# Side-chain swaps in a nanobody designed against DOPA 4,5-dioxygenase

The target was a DOPA 4,5-dioxygenase from the yeast family Dipodascaceae. Its site comprised a helical stretch, an adjoining loop and a short strand, and the binder was a nanobody. All structures and binding effects described here were computed, and none was measured.

Target sequence: MKDNKPGPNFNANFISYDIHTYYNQNYEGSRQEAKALYDKLVEDFSDEIAKGELNVYDLVDEPAGIHPIGMWEIDFKSPELFSRLVPWYQWNHGNLSVLVHPFSSKGARADHTNHALWIGDRVNLIKDKL

Starting nanobody: EVQLVESGGGVVQPGGSLRLSCVASRIGYRLDQVAWYRQTPGNQRDWLATIAGETFIKYADSVKGRFTVSRDNAKNTVYLQMNSLRPEDTALYYCRDFRYDYWGQGTLVTVSS

Modelled complex:
């Protein structure tokens, strides 16, 4: 088979991207929806996870740090994955709120506020901890 | 600085088994997203298996059914159990941490009669 030309990295100011999926850990329906989305992502991007192009982390069923409710997250460094993942979340997120943000030279506060993209309803992050 | 350390390589006859181990050089560095690779001279490293967290495991077709990746969280160790070894499995075997892209120095596996 053929040449595969990975796309360029993000610009020098944006090193990588994080995507967080939020759910209400106190409601069974919300937890089940979050787990279903997690399982679907792992299935749909299994090759990328296997090769280390996409890192996926387990559900966190409690508030932690800046995150006021349950969430799970991924991170990745390629613009190619950005172009596939954002539409994937837009199509599949259901009732869950999803935060897309860079890891950038401007720092975590800017990344979670001014640089943030929300799919679905915005979640009020605990910004004091940024 | 963190380095990964592979161990358990050696010489084994065809059909034999070996268990490789991967640990981090720094106490407290949690191995989470780890893959195994192997390399023969003059070739690029071939991916073999990935274990990430406690739920994701995937294998290359060339080793599926013969190799098993696993983790012991109490020992912060990732293993590669290699069964039914063949001469073409002779290679330098590496573990790799995806979070910060750390590699080990490799452990040599030689399968010969």
């Amino acid at each position: 088979m053929k040449d595969n030309k990975p796309g360029p990295n993000f610009n020098a100011n944006f090193i990588s991207y994080d995507i967080h999926t939020y759910y209400n850990q106190n409601y069974e329906g919300s937890r089940q929806e979050a787990k279903a989305l997690y399982d679907k992502l792992v299935e749909d991007f299994s090759d990328e996870i296997a090769k280390g192009e996409l890192n996926v982390y387990d559900l966190v069923d409690e508030p932690a740090g800046i995150h006021p409710i349950g969430m799970w997250e991924i991170d990745f460094k390629s613009p190619e994955l950005f172009s596939r993942l954002v539409p994937w979340y837009q199509w599949n997120h259901g009732n869950l709120s999803v935060l897309v943000h860079p890891f950038s030279s401007k720092g975590a506060r800017a990344d979670h506020t001014n640089h943030a993209l929300w799919i679905g309803d915005r979640v009020n992050l605990i910004k004091d901890k940024l | 600085e963190v380095q990964l350390v592979e161990s358990g390589g050696g010489v084994v006859q065809p059909g034999g088994s070996l268990r490789l181990s991967c640990v981090a050089s720094r106490i407290g560095y949690r191995l989470d997203q780890v893959a195994w690779y192997r390399q023969t001279p003059g070739n690029q490293r071939d991916w073999l298996a990935t274990i990430a967290g406690e739920t994701f495991i995937k294998y290359a077709d060339s080793v599926k059914g013969r190799f098993t990746v696993s983790r012991d969280n109490a020992k912060n160790t990732v293993y590669l159990q290699m069964n039914s070894l063949r001469p073409e499995d002779t290679a330098l075997y590496y573990c790799r941490d995806f979070r910060y892209d750390y590699w080990g120095q490799g452990t040599l596996v030689t399968v010969s009669s």

Residues were numbered sequentially along each chain, without an antibody numbering scheme. On the target, the helical part included Tyr38, Val42, Ser46, Asp47 and Ile49 to Lys51. Gly52 and Leu54 led into the strand, Asn55 to Tyr57, which was followed by Asp58.

In the starting model, the nanobody's Trp47 (framework), Thr50, Phe56 and Lys58 (CDR2), and Phe98 (CDR3) surrounded target Ala50, while its Gln33 (CDR1) lay against the strand. Each mutant was built on and compared with the best design so far, called the baseline.

## 1. Glutamate 54 to aspartate

Swapping glutamate 54 to aspartate in CDR2 was predicted to strengthen binding. The glutamate had only grazed target Asp58, whereas the shorter aspartate formed a backbone hydrogen bond with it. That bond may have outweighed the cost of bringing like charges close together. The swap was kept.

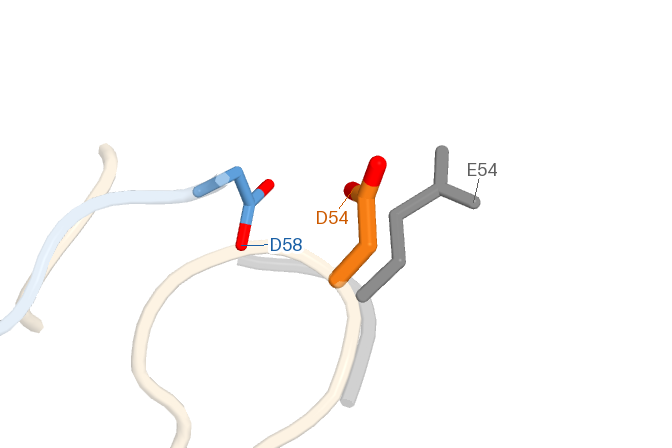
Glutamate 54 to aspartate is shown beside target Asp58, with the old side chain in gray, the new one in orange and target residues in blue. The close-ups each come from a single predicted structure, whose polar contacts are dashed; a bond that most other predictions lack is treated as absent in the text.

## 2. Glycine 53 to leucine

Changing glycine 53 to leucine in CDR2 left predicted affinity about the same. Glycine had scarcely reached target Asp58, while leucine packed against target Tyr38, Val56 and Tyr57. However, the pose shifted and binder Asp54 lost its backbone hydrogen bond, which possibly cancelled the added hydrophobic contact. The baseline was unchanged.

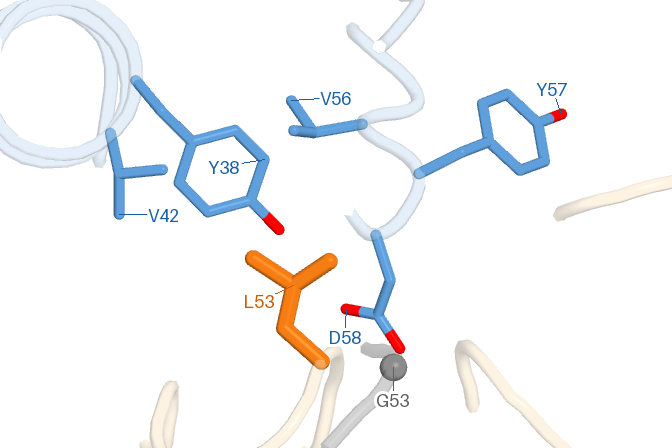
Glycine 53 to leucine is shown with target Tyr38, Val42, Val56, Tyr57 and Asp58.

## 3. Phenylalanine 98 to tyrosine

The mutant with phenylalanine 98 to tyrosine in CDR3 scored far above the baseline. Both rings rested on target Ala50, Lys51 and Gly52, but tyrosine also hydrogen-bonded to the Ala50 backbone. Binder Gln33 gave up its packing on target Asn55 and gained hydrogen bonds to the backbone of target Ile49 and Leu54. Backbone carbonyls at the end of a helix often lack partners, which probably suited the added hydroxyl. This mutant became the baseline.

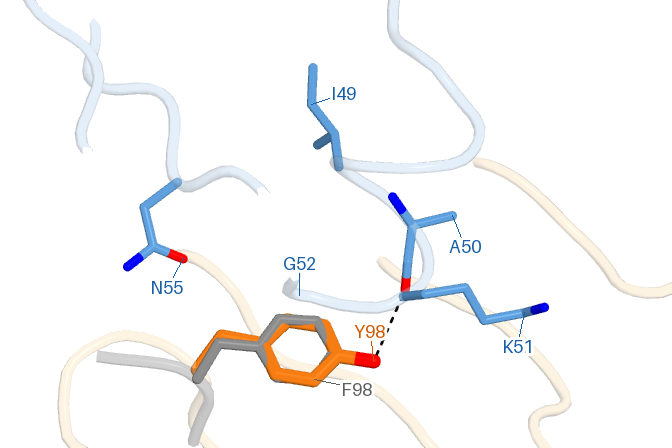
Phenylalanine 98 to tyrosine is shown with target Ile49, Ala50, Lys51, Gly52 and Asn55.

## 4. Tyrosine 98 to threonine

For tyrosine 98 to threonine, the predicted effect was strongly negative. Threonine touched only target Gly52, losing the packing on Ala50 and Lys51 and the hydrogen bond to Ala50. A new bond from binder Arg96 to the target's Lys51 backbone did not compensate. A hydroxyl apparently needed the reach and surface of the ring to be useful here, and Tyr98 stayed.

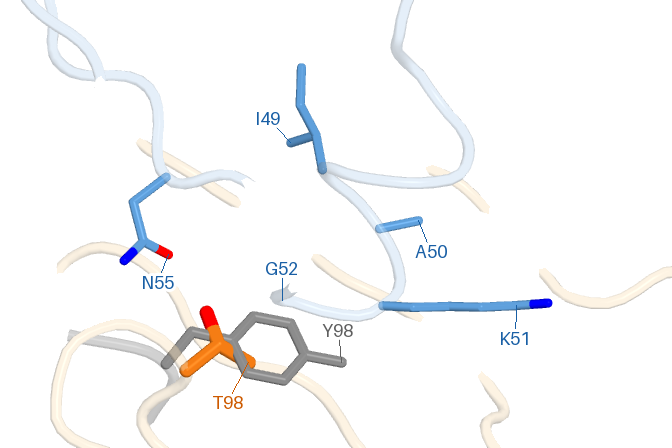
Tyrosine 98 to threonine is shown with target Ile49, Ala50, Lys51, Gly52 and Asn55.

## 5. Swaps at positions 32, 53 and 58

Together, aspartate 32 to isoleucine (CDR1) and glycine 53 to phenylalanine and lysine 58 to asparagine (both CDR2) were predicted to weaken binding greatly. The mutant could not be placed reliably on the target. In the baseline, binder Asp32 and Gly53 had made only glancing contacts, but Lys58 had lain along target Ser46, Asp47 and Ala50 and formed a salt bridge with Asp47. Loss of that charge pair or crowding by the new ring could have contributed, but the causes could not be separated. None of the swaps was kept.

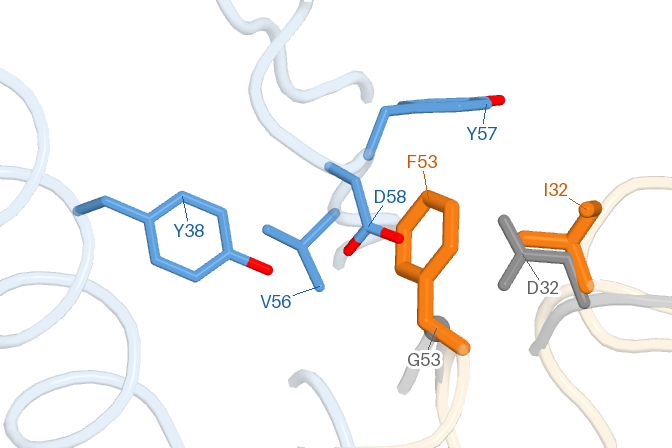
Glycine 53 to phenylalanine and aspartate 32 to isoleucine are laid onto the baseline pose near target Tyr38, Val56, Tyr57 and Asp58.

## 6. Phenylalanine 56 to leucine

Predicted affinity was much lower after the swap of phenylalanine 56 to leucine in CDR2. Leucine met the same target residues as the ring had (Ser46, Ile49 and Ala50), and binder Asp54 even lost its close approach to the like-charged target Asp58. These contacts did not explain the drop, although a flat ring may have covered the helix face more fully. Phe56 was retained.

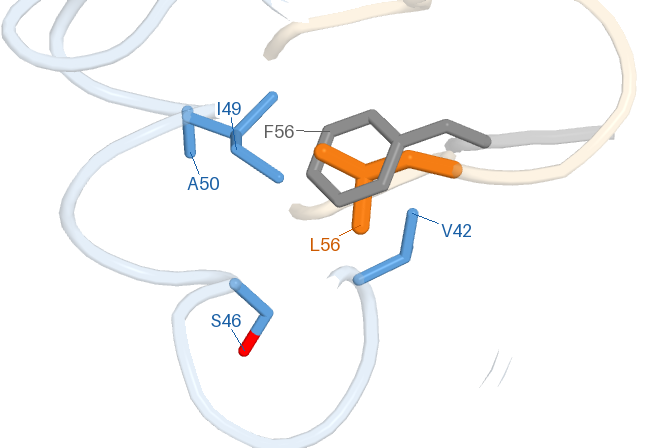
Phenylalanine 56 to leucine is shown with target Val42, Ser46, Ile49 and Ala50.

## 7. Arginine 99 to valine

With arginine 99 to valine in CDR3, the mutant scored far below the baseline. Arginine had hydrogen-bonded to the backbone of target Val56 and lain against Tyr57, whereas the valine mutant gave no trustworthy binding arrangement. A short, nonpolar side chain presumably could supply neither the reach nor the hydrogen-bond donor. The swap was discarded.

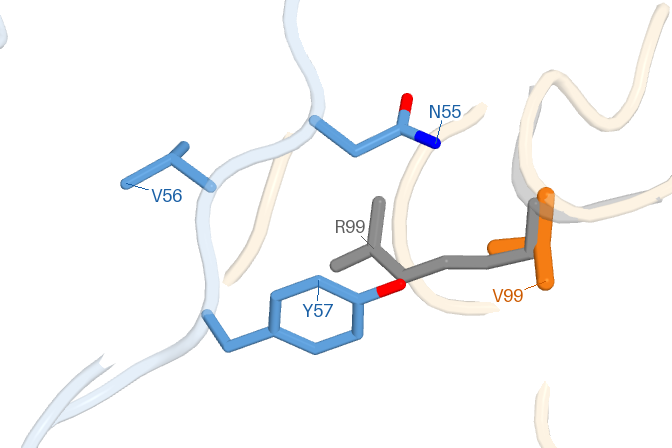
Arginine 99 to valine is laid onto the baseline pose near target Asn55, Val56 and Tyr57.

## 8. Phenylalanine 56 to threonine

The swap of phenylalanine 56 to threonine had a large negative predicted effect. The ring had covered target Ser46, Ile49 and Ala50, and without it the nanobody's position became uncertain. Since both hydrophobic leucine and polar threonine fell short, the size and shape of the ring seemed to matter. The baseline stood.

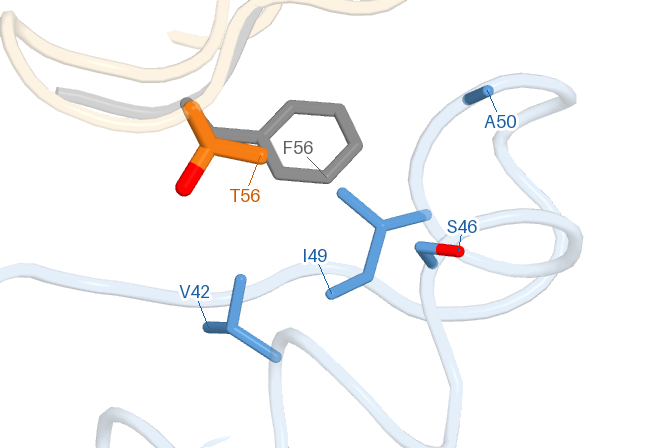
Phenylalanine 56 to threonine is laid onto the baseline pose near target Val42, Ser46, Ile49 and Ala50.

## 9. Swaps at positions 50, 55 and 99

Combining threonine 50 to serine and threonine 55 to valine (CDR2) with arginine 99 to threonine (CDR3) gave much lower predicted affinity. No dependable complex was obtained. Binder Thr50 had packed on target Ala50 and bonded to its backbone, Thr55 had only brushed target Tyr38, and Arg99 had engaged the strand. Mutant 7 suggested that losing the arginine could have been enough, leaving the other swaps unresolved. All were dropped.

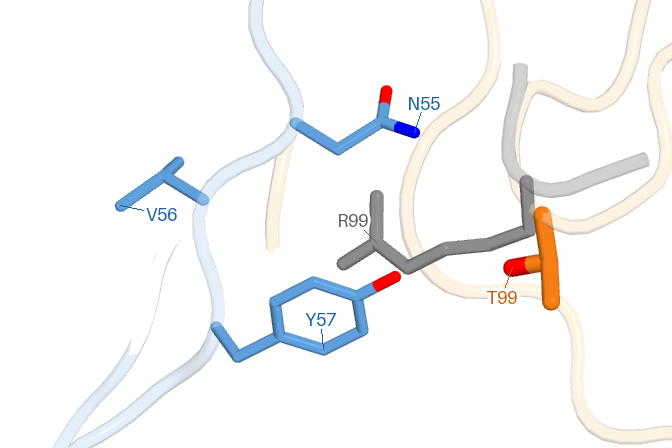
Arginine 99 to threonine is laid onto the baseline pose near target Asn55, Val56 and Tyr57.

## 10. Tyrosine 100 to glycine

The predicted effect of tyrosine 100 to glycine in CDR3 was positive. Neither residue held a consistent contact with the target, so the interface offered no direct explanation. Glycine may have let the loop bearing Tyr98 and Arg99 settle more easily. The swap was carried forward.

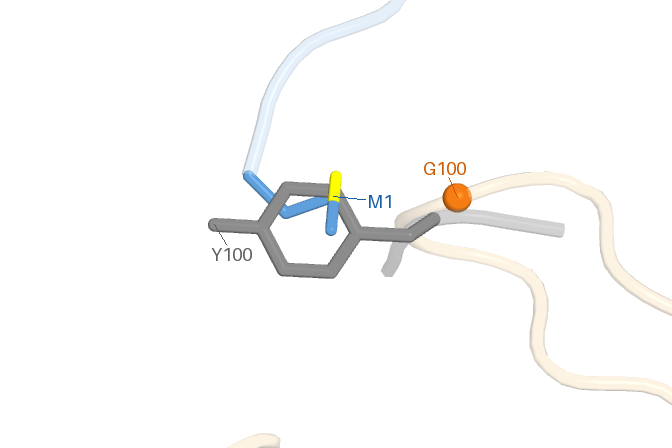
Tyrosine 100 to glycine is shown with target Met1.

## 11. Arginine 99 to tyrosine

Swapping arginine 99 to tyrosine was predicted to weaken binding sharply. In this baseline the arginine packed on target Tyr57, but the new ring merely skimmed target His67 in a displaced pose. Binder Lys58 lost its hydrogen bond and packing with target Ser46, and binder Asp54 no longer lay near target Asp58. Bulk alone apparently could not replace the long, flexible, charged side chain, so Arg99 remained.

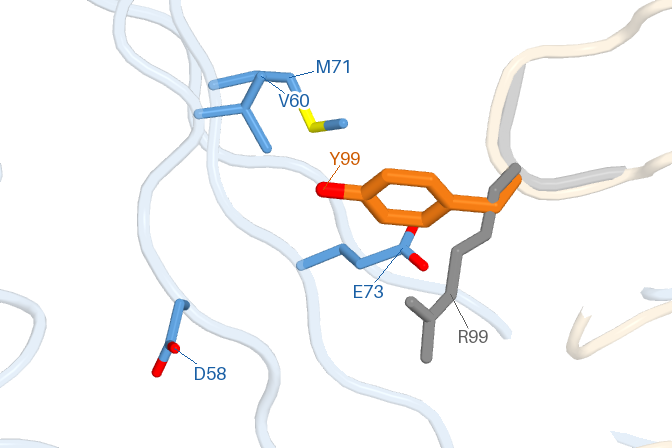
Arginine 99 to tyrosine is shown with the old binder laid onto the new pose, near target Asp58, Val60, Met71 and Glu73.

## 12. Tyrosine 29 to phenylalanine

The mutant carrying tyrosine 29 to phenylalanine in CDR1 scored about level with the baseline. Neither ring made lasting contact with the target, so the hydroxyl probably had no interface role to lose. The swap was not adopted.

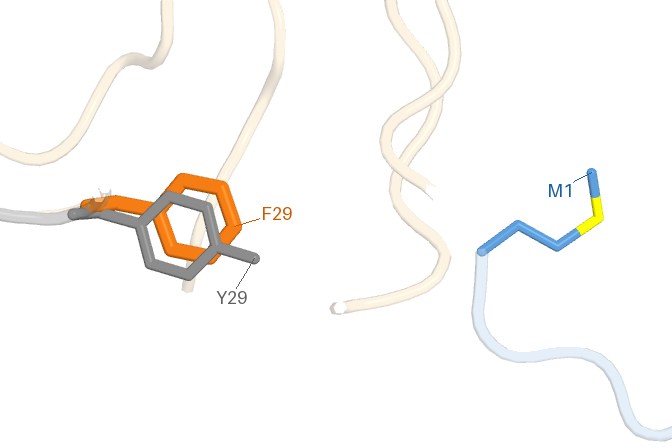
Tyrosine 29 to phenylalanine is shown with target Met1.

## 13. Swaps at positions 30, 32 and 54

Arginine 30 to lysine and aspartate 32 to glutamate (CDR1), with aspartate 54 to lysine (CDR2), had a roughly neutral predicted effect. Binder position 30 remained without a steady partner. Lys54 replaced a like-charge approach to target Asp58 with packing and a backbone hydrogen bond. Meanwhile Glu32 brought negative charge close to Asp58, where Asp32 had only grazed target Val56 and Tyr57. The repulsion may simply have moved, and the baseline was retained.

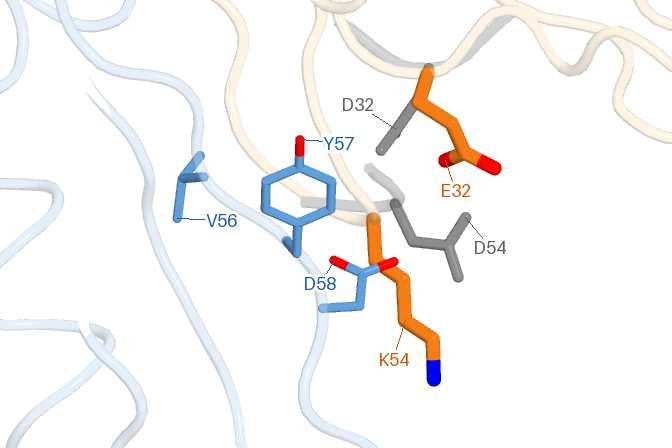
Aspartate 54 to lysine and aspartate 32 to glutamate are shown with target Val56, Tyr57 and Asp58.

## 14. Swaps at positions 28, 29 and 53

Predicted affinity was higher with glycine 28 to proline and tyrosine 29 to phenylalanine (CDR1), plus glycine 53 to leucine (CDR2). Binder positions 28 and 29 had no persistent target contact before or after. Leu53 packed on target Val56 and Tyr57, where glycine had only skirted Asp58, although binder Lys58 lost its hydrogen bond to target Ser46.

Proline might have stiffened CDR1, or leucine might have fitted better than in mutant 2. Leu53 and Phe29 had each been neutral when tried alone, and Pro28 was never isolated, so no single swap could be credited. All three entered the baseline.

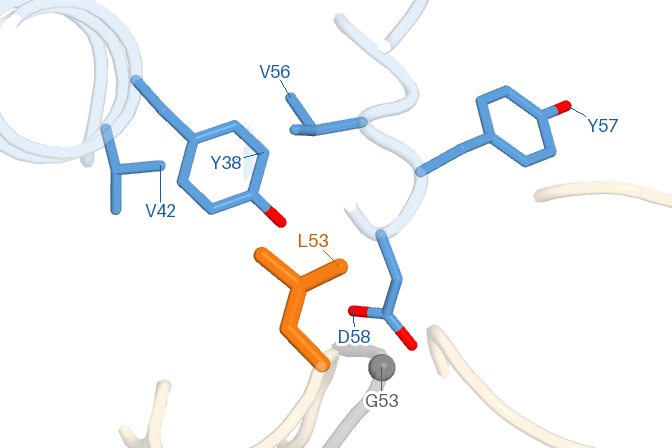
Glycine 53 to leucine is shown with target Tyr38, Val42, Val56, Tyr57 and Asp58.

## 15. Arginine 99 to asparagine

The swap of arginine 99 to asparagine scored far below the baseline. Arginine had bonded to the target's Val56 backbone and packed on Tyr57, while asparagine hardly reached Tyr57 and the pose moved. Although it can donate hydrogen bonds, asparagine was probably too short for this position. The swap was rejected.

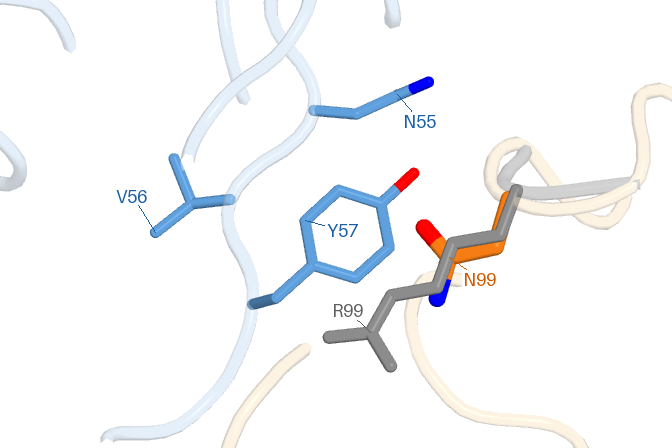
Arginine 99 to asparagine is shown with target Asn55, Val56 and Tyr57.

## Final design and preferences of the site

Mutant 14 was the best design overall, with a confidently modelled interface and much higher predicted affinity than the start. It differed from the starting nanobody at Pro28, Phe29, Leu53, Asp54, Tyr98 and Gly100.

Final nanobody: EVQLVESGGGVVQPGGSLRLSCVASRIPFRLDQVAWYRQTPGNQRDWLATIALDTFIKYADSVKGRFTVSRDNAKNTVYLQMNSLRPEDTALYYCRDYRGDYWGQGTLVTVSS

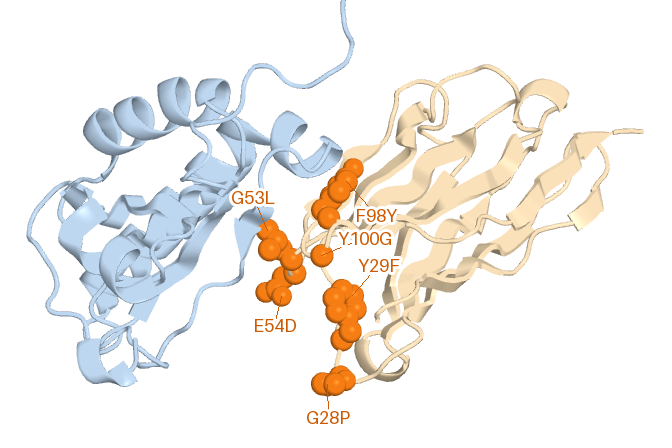
The final complex is shown with the target in pale blue, the binder in pale orange and side chains that differ from the start as orange spheres.

The predictions favored a binder that enclosed target Ala50 and supplied hydrogen bonds to the exposed backbone from Ile49 to Val56. Binder position 98 did best with tyrosine, which combined ring packing with such a bond. Position 56 favored phenylalanine against the helix, and position 99 favored arginine reaching the strand. Binder Gln33, Trp47 and Thr50 also bonded to the target backbone, and Lys58 paired with target Asp47, though none of these was tested alone.

There was more latitude nearby. Leucine was accommodated at binder position 53, aspartate was preferred to glutamate at 54, and glycine was preferred to tyrosine at 100. Negative charge near target Asp58 was tolerated. The predictions argued most strongly against smaller, non-aromatic side chains at 56 or 98, and against every tested replacement of Arg99, whether nonpolar, polar or aromatic.